The target is an archaeal dihydrofolate reductase, the enzyme that reduces dihydrofolate to tetrahydrofolate.

Target sequence: MRIVALVACDLNGAIGKQGDLPWRLPSDLARFKQRTMGAPIIMGRKTYESIGRPLPGRLNIVISRTSNFEGVIMARSPAAAITACGAVDEAFIIGGGEIYRLFDLDILELTVVQTTIEGADTFFEIPAQMEISSIAESQQGENDEHPWVLKILERTQ

The starting binder is a nanobody (VHH): QVQLVESGGGLVQAGGSLRLSCAASGRTRSLIEMGWFRQAQGKEREFVATINLYFGDEYYTNSVKGRFTISRDDATNTVYLQMNSLKPEDTAIYYCAARHGGKRPPKDLVKMFAYWGQGTQVTVSS

Predicted structure:
């Protein structure tokens, strides 16, 4: 089973500032939906609380030591989250920022938003063993606030 | 502050179609979900359809699946409800609703939503 992280960051690797939604990128969100449909998605408690409901058509796995939510699979550890995925080809880590580093990633699909967040306080760091395997052309859908570039990174080992 | 303005309600014969619109204005950037609830005479307000504005996912109550379609116009902060194959049971006041994200979502979907429109009447004659 491949563990795939889906991450959006600015040009400096910033992913957030004090809980604010840093951008709206409807075309990247459409890509996210298409990419994850039918697969397990793994998220932290805060990410799930932000959406408030299970995402349809996907096995929703929420990591928390103490919280309980109906309609999703609660995992008390990263190992429990992986076990809950079952026999599938891919499982997706969708955030938040503290969740990505709990897993040994096979693939990183990184949306690099062509902007810089002023006063950012949360950053994503690419794991050292991951190398760029492709970089897509810059794109901006009709209602995207910024242009963005999709980078695919893969584990070298 | 978010203001929601519905339009598109009316009288239609069973089997007919209507399209409801909801335009959001004000502090709309932090909205995470918008959609439609309805309240029939003498009944409680119930969930109909919503769309997650961050993830794009659509949610429907079972009685409207396959007949109603929620959609969003990304350019205008407007959400639509296309209602096809209407039945007399669909007669209700339809309310647009919107919410921000929350720390612990309540089980009652109505309580999750902080902003409400004035409502638009949909009447389906047999």
């Amino acid at each position: 089973m491949r563990i795939v992280a889906l991450v959006a960051c600015d040009l400096n690797g910033a992913i957030g500032k004090q809980g604010d939604l840093p951008w709206r990128l409807p075309s990247d969100l459409a890509r996210f939906k298409q990419r994850t449909m039918g697969a397990p998605i793994i998220m932290g408690r805060k990410t799930y609380e932000s959406i408030g409901r299970p995402l349809p058509g996907r096995l929703n796995i929420v990591i928390s030591r103490t919280s309980n939510f109906e309609g999703v699979i609660m995992a008390r550890s990263p190992a429990a989250a992986i076990t809950a995925c079952g026999a599938v080809d891919e499982a997706f880590i969708i955030g938040g920022g503290e969740i990505y580093r709990l897993f040994d990633l096979d693939i990183l699909e990184l949306t690099v938003v062509q902007t810089t967040i002023e006063g950012a306080d949360t950053f994503f760091e690419i794991p050292a063993q991951m190398e760029i395997s492709s970089i897509a052309e810059s794109q901006q859908g009709e209602n995207d606030e910024h242009p963005w570039v999709l980078k695919i990174l893969e584990r070298t080992q | 502050q978010v203001q929601l303005v519905e339009s598109g309600g009316g009288l239609v014969q069973a089997g007919g179609s209507l399209r409801l619109s909801c335009a959001a204005s004000g502090r709309t950037r932090s909205l995470i979900e918008m959609g439609w609830f309805r309240q029939a005479q003498g009944k409680e307000r119930e969930f109909v359809a919503t769309i997650n504005l961050y993830f794009g996912d659509e949610y429907y109550t079972n009685s409207v699946k396959g007949r109603f379609t929620i959609s969003r116009d990304d350019a205008t902060n407007t959400v639509y409800l296309q209602m096809n194959s209407l039945k007399p049971e669909d007669t209700a006041i339809y309310y647009c609703a919107a919410r921000h994200g929350g720390k612990r979502p309540p089980k009652d979907l109505v309580k999750m939503f902080a902003y409400w429109g004035q409502g638009t009447q949909v009447t389906v004659s047999s």

The site spans target helices and loops, with hydrophobic residues (L21, F32, I51, L55) among charged ones (R24, E49, R53, R58, E145). Numbering runs sequentially along each chain, and CDR1 to CDR3 are the nanobody's binding loops. All structures and outcomes here are computed, with no assay behind them. Each variant mutates the incumbent, the best binder design so far.

## Variant 1

Binder R29 in CDR1 forms a salt bridge with target E145 and hydrogen bonds with P22 and R24. Binder P105 in CDR3 rests on target G52. What is your call on R29W+P105H: keep, cut, or indifferent?

Cut; predicted binding worsens. No reliable pose emerges, but losing the salt bridge is a plausible cause.

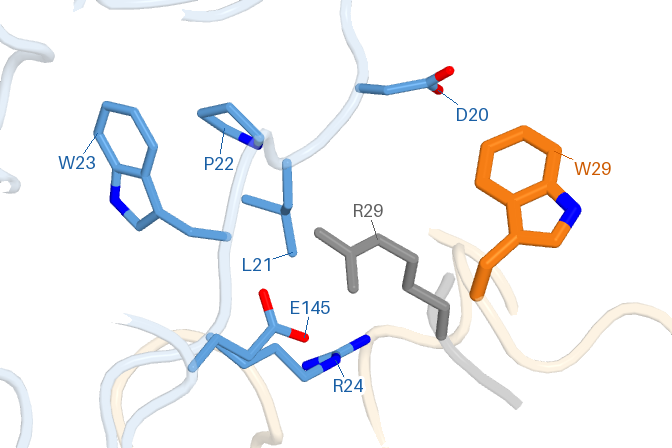
R29W near target P22, R24 and E145, with the old side chain gray, the new one orange and target residues blue. The close-ups each come from a single predicted structure, whose polar contacts are dashed; the discussion ignores those that don't recur across predictions.

## Variant 2

In CDR2, binder Y54 lies against target L21, and binder F55 against target F32, I51 and L55. In which direction does Y54I+F55Y push binding?

Nowhere much, by prediction, so the incumbent stays. The new contacts are uncertain, though both replacements could preserve hydrophobic packing.

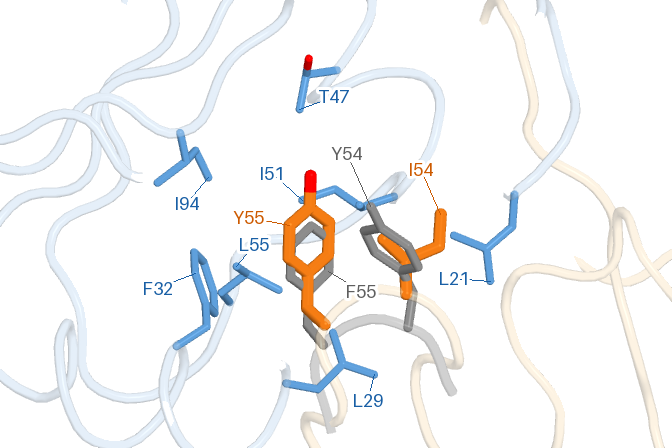
Y54I+F55Y with target L21, F32, I51 and L55.

## Variant 3

In CDR2, binder L53 grazes target R24 and L29, while binder G56 grazes target K33. Does the L53R+G56D variant bind less well than the incumbent?

Yes, it is predicted to bind less well. Arginine near target R24 might be repelled, but without a dependable pose neither mutation can be blamed.

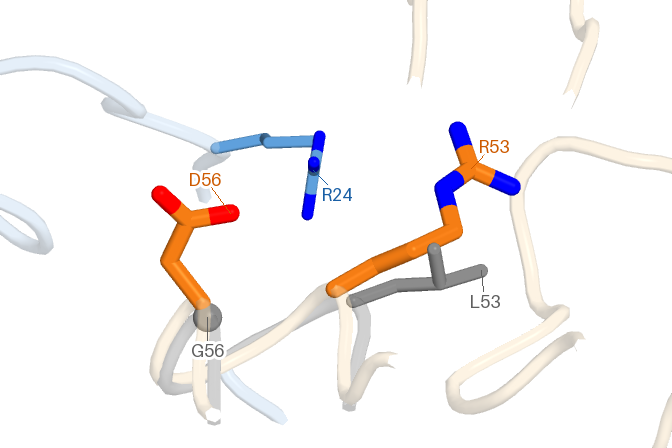
L53R+G56D with target R24.

## Variant 4

Binder Y59 in CDR2 lies against target R53 and P56 and hydrogen-bonds to the P54 backbone. Binder G101 in CDR3 brushes target S50. Does Y59H+G101N strengthen the binder's hold?

No, modelled binding gets weaker. The geometry is unresolved, but histidine may be too short to reproduce tyrosine's contacts.

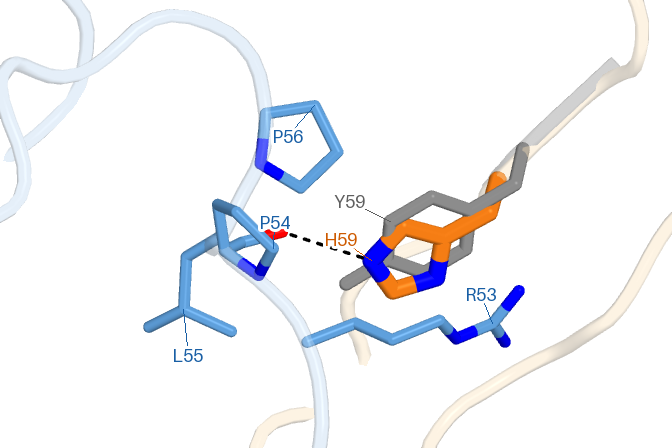
Y59H with target R53, P54 and P56.

## Variant 5

Y59T+K103V replaces the same tyrosine, along with binder K103 in CDR3, which just reaches target E49. Is this one to keep, to cut, or neither?

Cut; computed binding worsens. The model cannot place the binder with confidence, though threonine plausibly sacrifices both the ring packing and the reach to target P54.

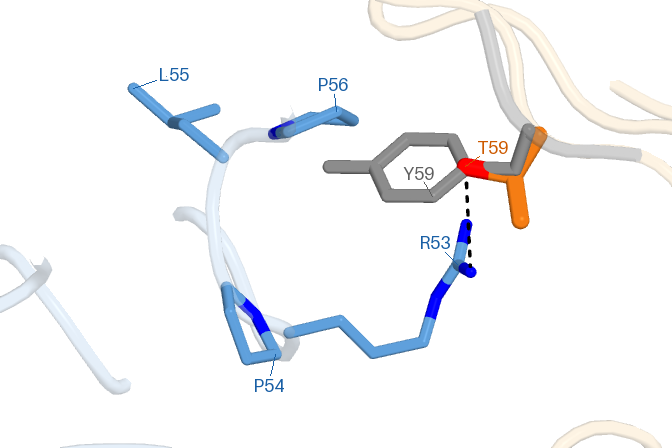
Y59T with target R53, P54 and P56.

## Variant 6

Binder R29 pairs with target E145, and binder L109 in CDR3 leans on target R53. Which way does R29F+L109W move binding?

Downward, in the prediction. No trustworthy pose results. Phenylalanine cannot form the salt bridge, although the bulky tryptophan could also contribute.

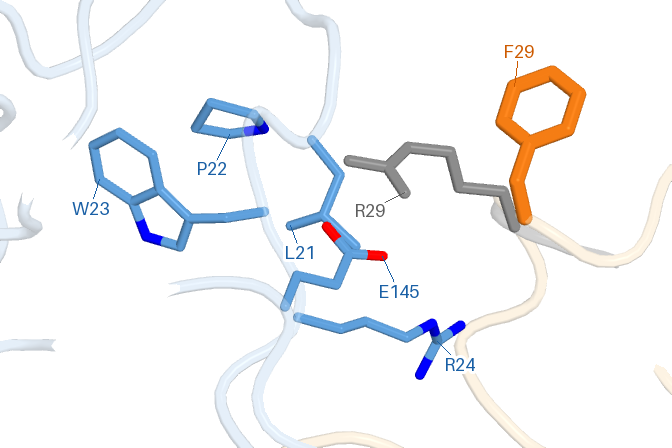
R29F, laid onto the earlier design's pose, with target R24 and E145.

## Variant 7

Binder Y59 sits along target R53, P54 and P56, and binder R99 in CDR3 hydrogen-bonds to the backbone of target I51. Does Y59D+R99W bind less well than the incumbent?

Yes, predicted binding falls, and the pose is uncertain. All three replacements of Y59 accompany losses, suggesting that tyrosine matters, though none is tested alone.

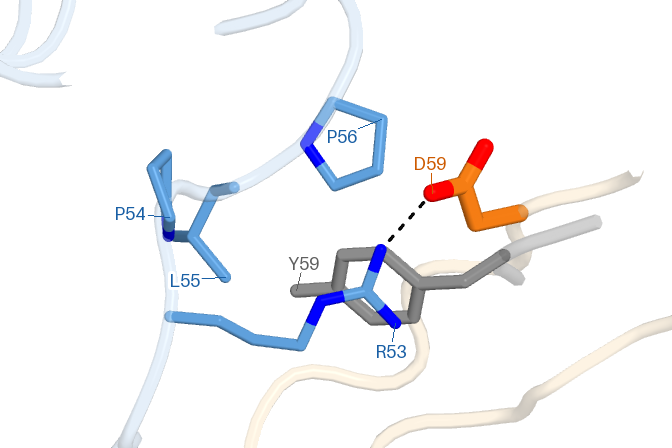
Y59D with target R53, P54 and P56.

## Variant 8

Binder F55 nestles among target F32, I51 and L55, while binder G101 hardly meets target S50. Does F55Y+G101P tighten the binder's hold?

Yes, predicted binding strengthens, and this becomes the incumbent. Binder Y55 retains the hydrophobic contacts, and P101 now presses against target S50. Proline may also stiffen CDR3, but its effect is not isolated.

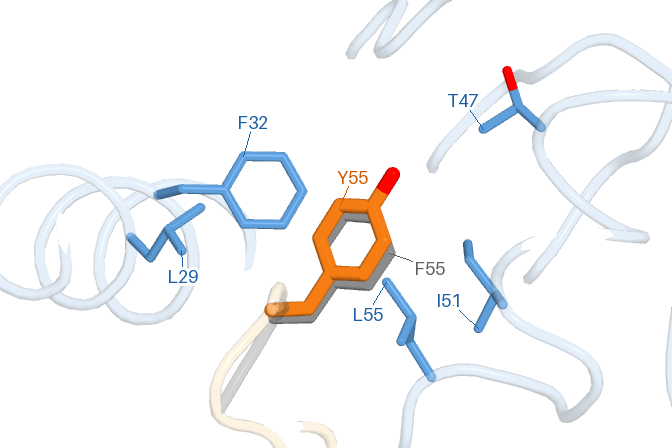
F55Y with target F32, I51 and L55.

## Variant 9

Binder Y55 occupies that hydrophobic patch, while binder R104 in CDR3 has no steady partner. How would you call Y55V+R104H: keep, cut, or indifferent?

Indifferent; computed binding is about flat, and the incumbent stays. Valine reaches the same three residues, and binder H104 hydrogen-bonds to target E49. Binder F47, N52 and Y54 also gain contacts. Position 55 may not need a ring, unless these gains mask its loss.

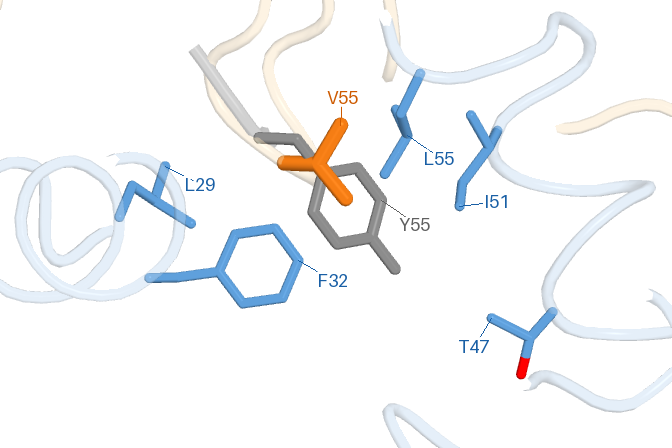
Y55V with target F32, I51 and L55.

## Variant 10

Binder R29 bridges to target E145, and binder T50 in CDR2 hydrogen-bonds to target R53. In which direction does R29E+T50Y push binding?

Sharply downward, by prediction, with no convincing pose. Glutamate probably repels target E145, and tyrosine may crowd target R53.

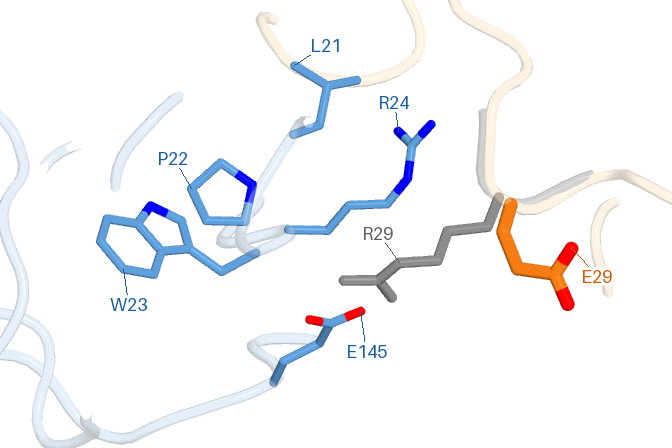
R29E, laid onto the earlier design's pose, with target R24 and E145.

## Variant 11

Binder P101 rests on target S50, and binder R104 lacks a lasting contact. Does P101Q+R104N bind less well than the incumbent?

No, it is expected to bind about as well, and the incumbent remains. Binder Q101 both packs against and hydrogen-bonds to target S50, while binder N104 skims target E49. The new bond may compensate for proline's lost rigidity.

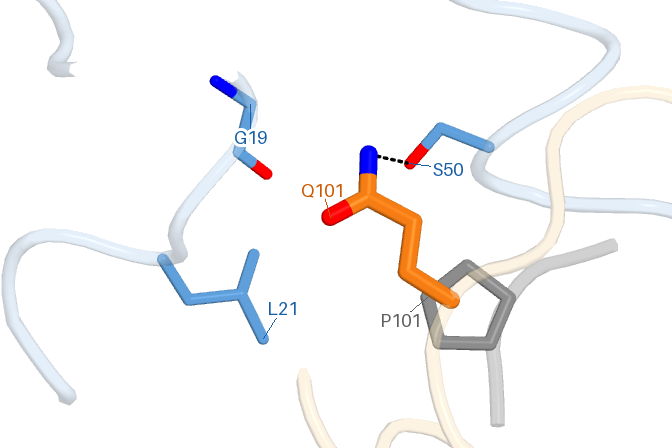
P101Q with target G19, L21 and S50.

## Variant 12

Binder I32 in CDR1 only brushes target S50, and binder G102 in CDR3 brushes target E49 and S50. Does I32M+G102L strengthen the binder's hold?

Yes, predicted binding is far stronger, giving a new incumbent. Binder L102 makes a backbone-to-backbone hydrogen bond with target S50, and binder M32 lightly touches target L21, S50 and I51. Binder R99 gains a bond to the target S50 backbone, while binder P105 shifts to target E49. CDR3 may be settling into a better position, though either mutation could be responsible.

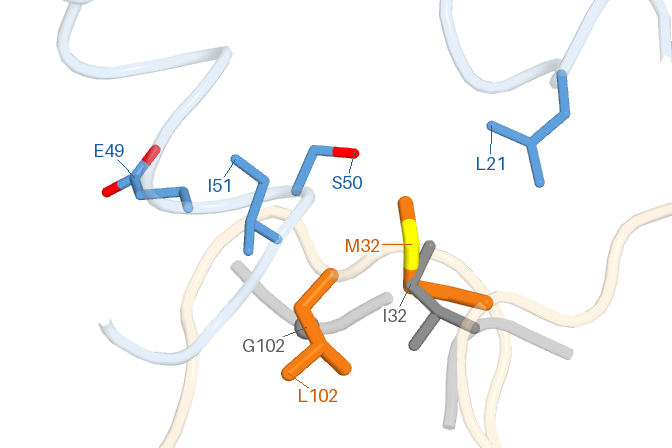
I32M+G102L with target L21, E49, S50 and I51.

## Variant 13

Binder R99 now bonds to the backbones of target S50 and I51, and binder P101 contacts target L21 and S50. Keep, cut, or indifferent for R99E+P101F?

Cut; modelled binding is far worse, and no reliable pose emerges. Glutamate cannot donate arginine's hydrogen bonds to backbone carbonyls, a likely cost, and phenylalanine may be too bulky.

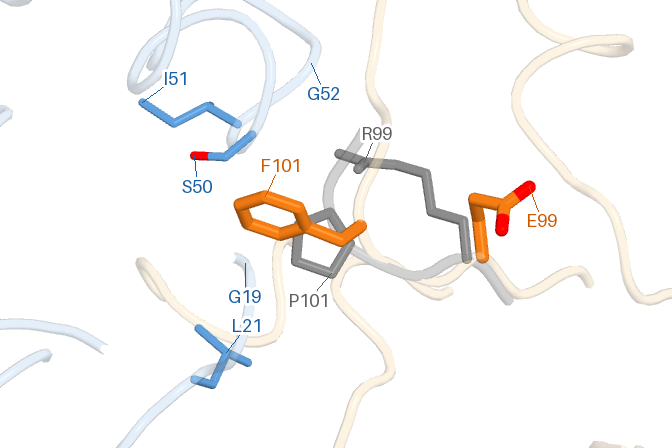
R99E+P101F with target L21, S50 and I51.

## Variant 14

Binder G56 scarcely reaches target K33, and binder P105 lies against target E49. Which way does G56D+P105I move binding?

Upward, by prediction, and both mutations carry forward. Binder I105 spreads across target Y48, E49, G52 and F69. Target K33 gains a backbone hydrogen bond with binder D56 and a salt bridge with binder D57. Broader packing and polar pairing may both help. G56D also appears in variant 3, so that loss may reflect L53R or the different background.

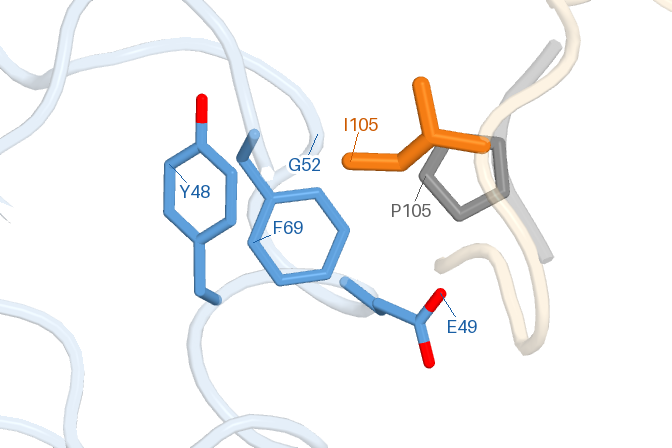
P105I with target Y48, E49, G52 and F69.

## Variant 15

Binder Y54 sits against target L21 and L29, while binder K111 in CDR3 makes no steady contact. Does Y54R+K111D bind less well than the incumbent?

No, it is predicted to bind better and takes over. Binder R54 still contacts target L21 and adds a hydrogen bond to the target G19 backbone, while binder D111 finds no stable target partner. Arginine's long stem and polar tip may suit this spot, though K111D could act indirectly. Elsewhere, binder M32 packs against target S50 and I51, binder T28 bonds to target R24, and binder R29 loses its backbone-mediated hydrogen bonds.

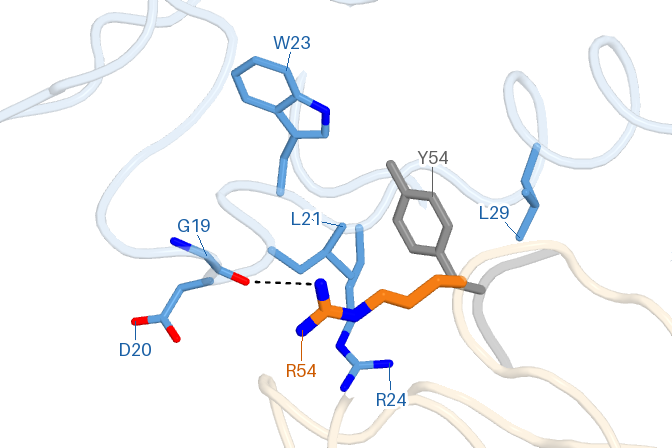
Y54R with target G19, L21 and L29.

## Variant 16

Binder I105 covers target Y48, E49, G52 and F69, and binder M112 in CDR3 rests on target G52 and R53. Does I105F+M112L strengthen the binder's hold?

No, predicted binding gets far weaker, and the incumbent stands. Binder F105 retains all four partners, but L112 only grazes target G52 and R53. Looser packing or an awkward ring may contribute, though the contacts do not fully explain so large a drop.

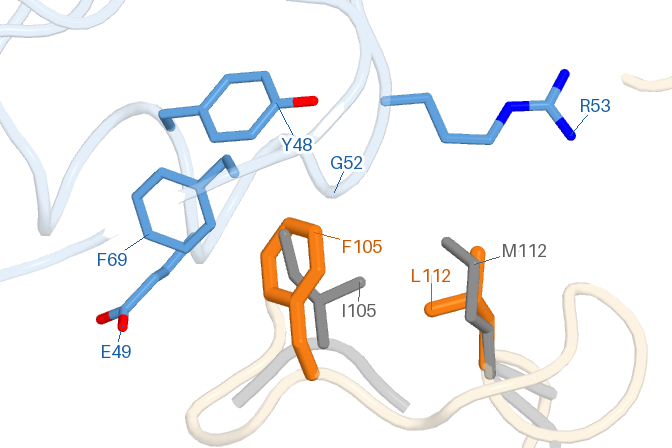
I105F+M112L with target Y48, E49, G52, R53 and F69.

## What this target favors

The best design is variant 15, predicted to bind far better than the start and modelled with a confident interface. It carries I32M+Y54R+F55Y+G56D+G101P+G102L+P105I+K111D.

Final sequence: QVQLVESGGGLVQAGGSLRLSCAASGRTRSLMEMGWFRQAQGKEREFVATINLRYDDEYYTNSVKGRFTISRDDATNTVYLQMNSLKPEDTAIYYCAARHPLKRIPKDLVDMFAYWGQGTQVTVSS

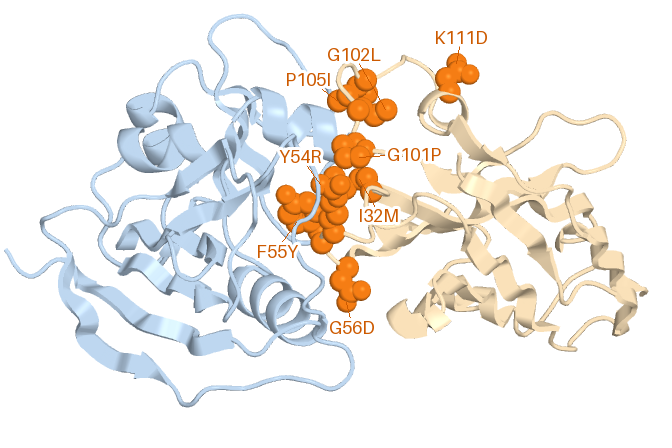
The final complex, with the target pale blue, the binder pale orange and side chains that differ from the start as orange spheres.

The predictions favor a binder that hydrogen-bonds to the target's backbone: binder R99 to target S50 and I51, binder L102 to target S50, binder Y59 to target P54, and binder R54 to target G19. They also favor complementary charges, with binder R29, E33 and D57 facing target E145, R53 and R58, respectively.

For packing, the favored binder has a hydrophobic side chain at 55, where tyrosine or valine serves, proline or glutamine at 101, isoleucine at 105, and methionines at 32 and 112. Binder T50 and L109 help surround target R53.

The predictions argue against replacing binder R29, Y59 or R99, especially reversing either arginine's charge, and against combining a ring at 105 with leucine at 112. Because the mutations all come in pairs, these preferences for single positions remain inferences.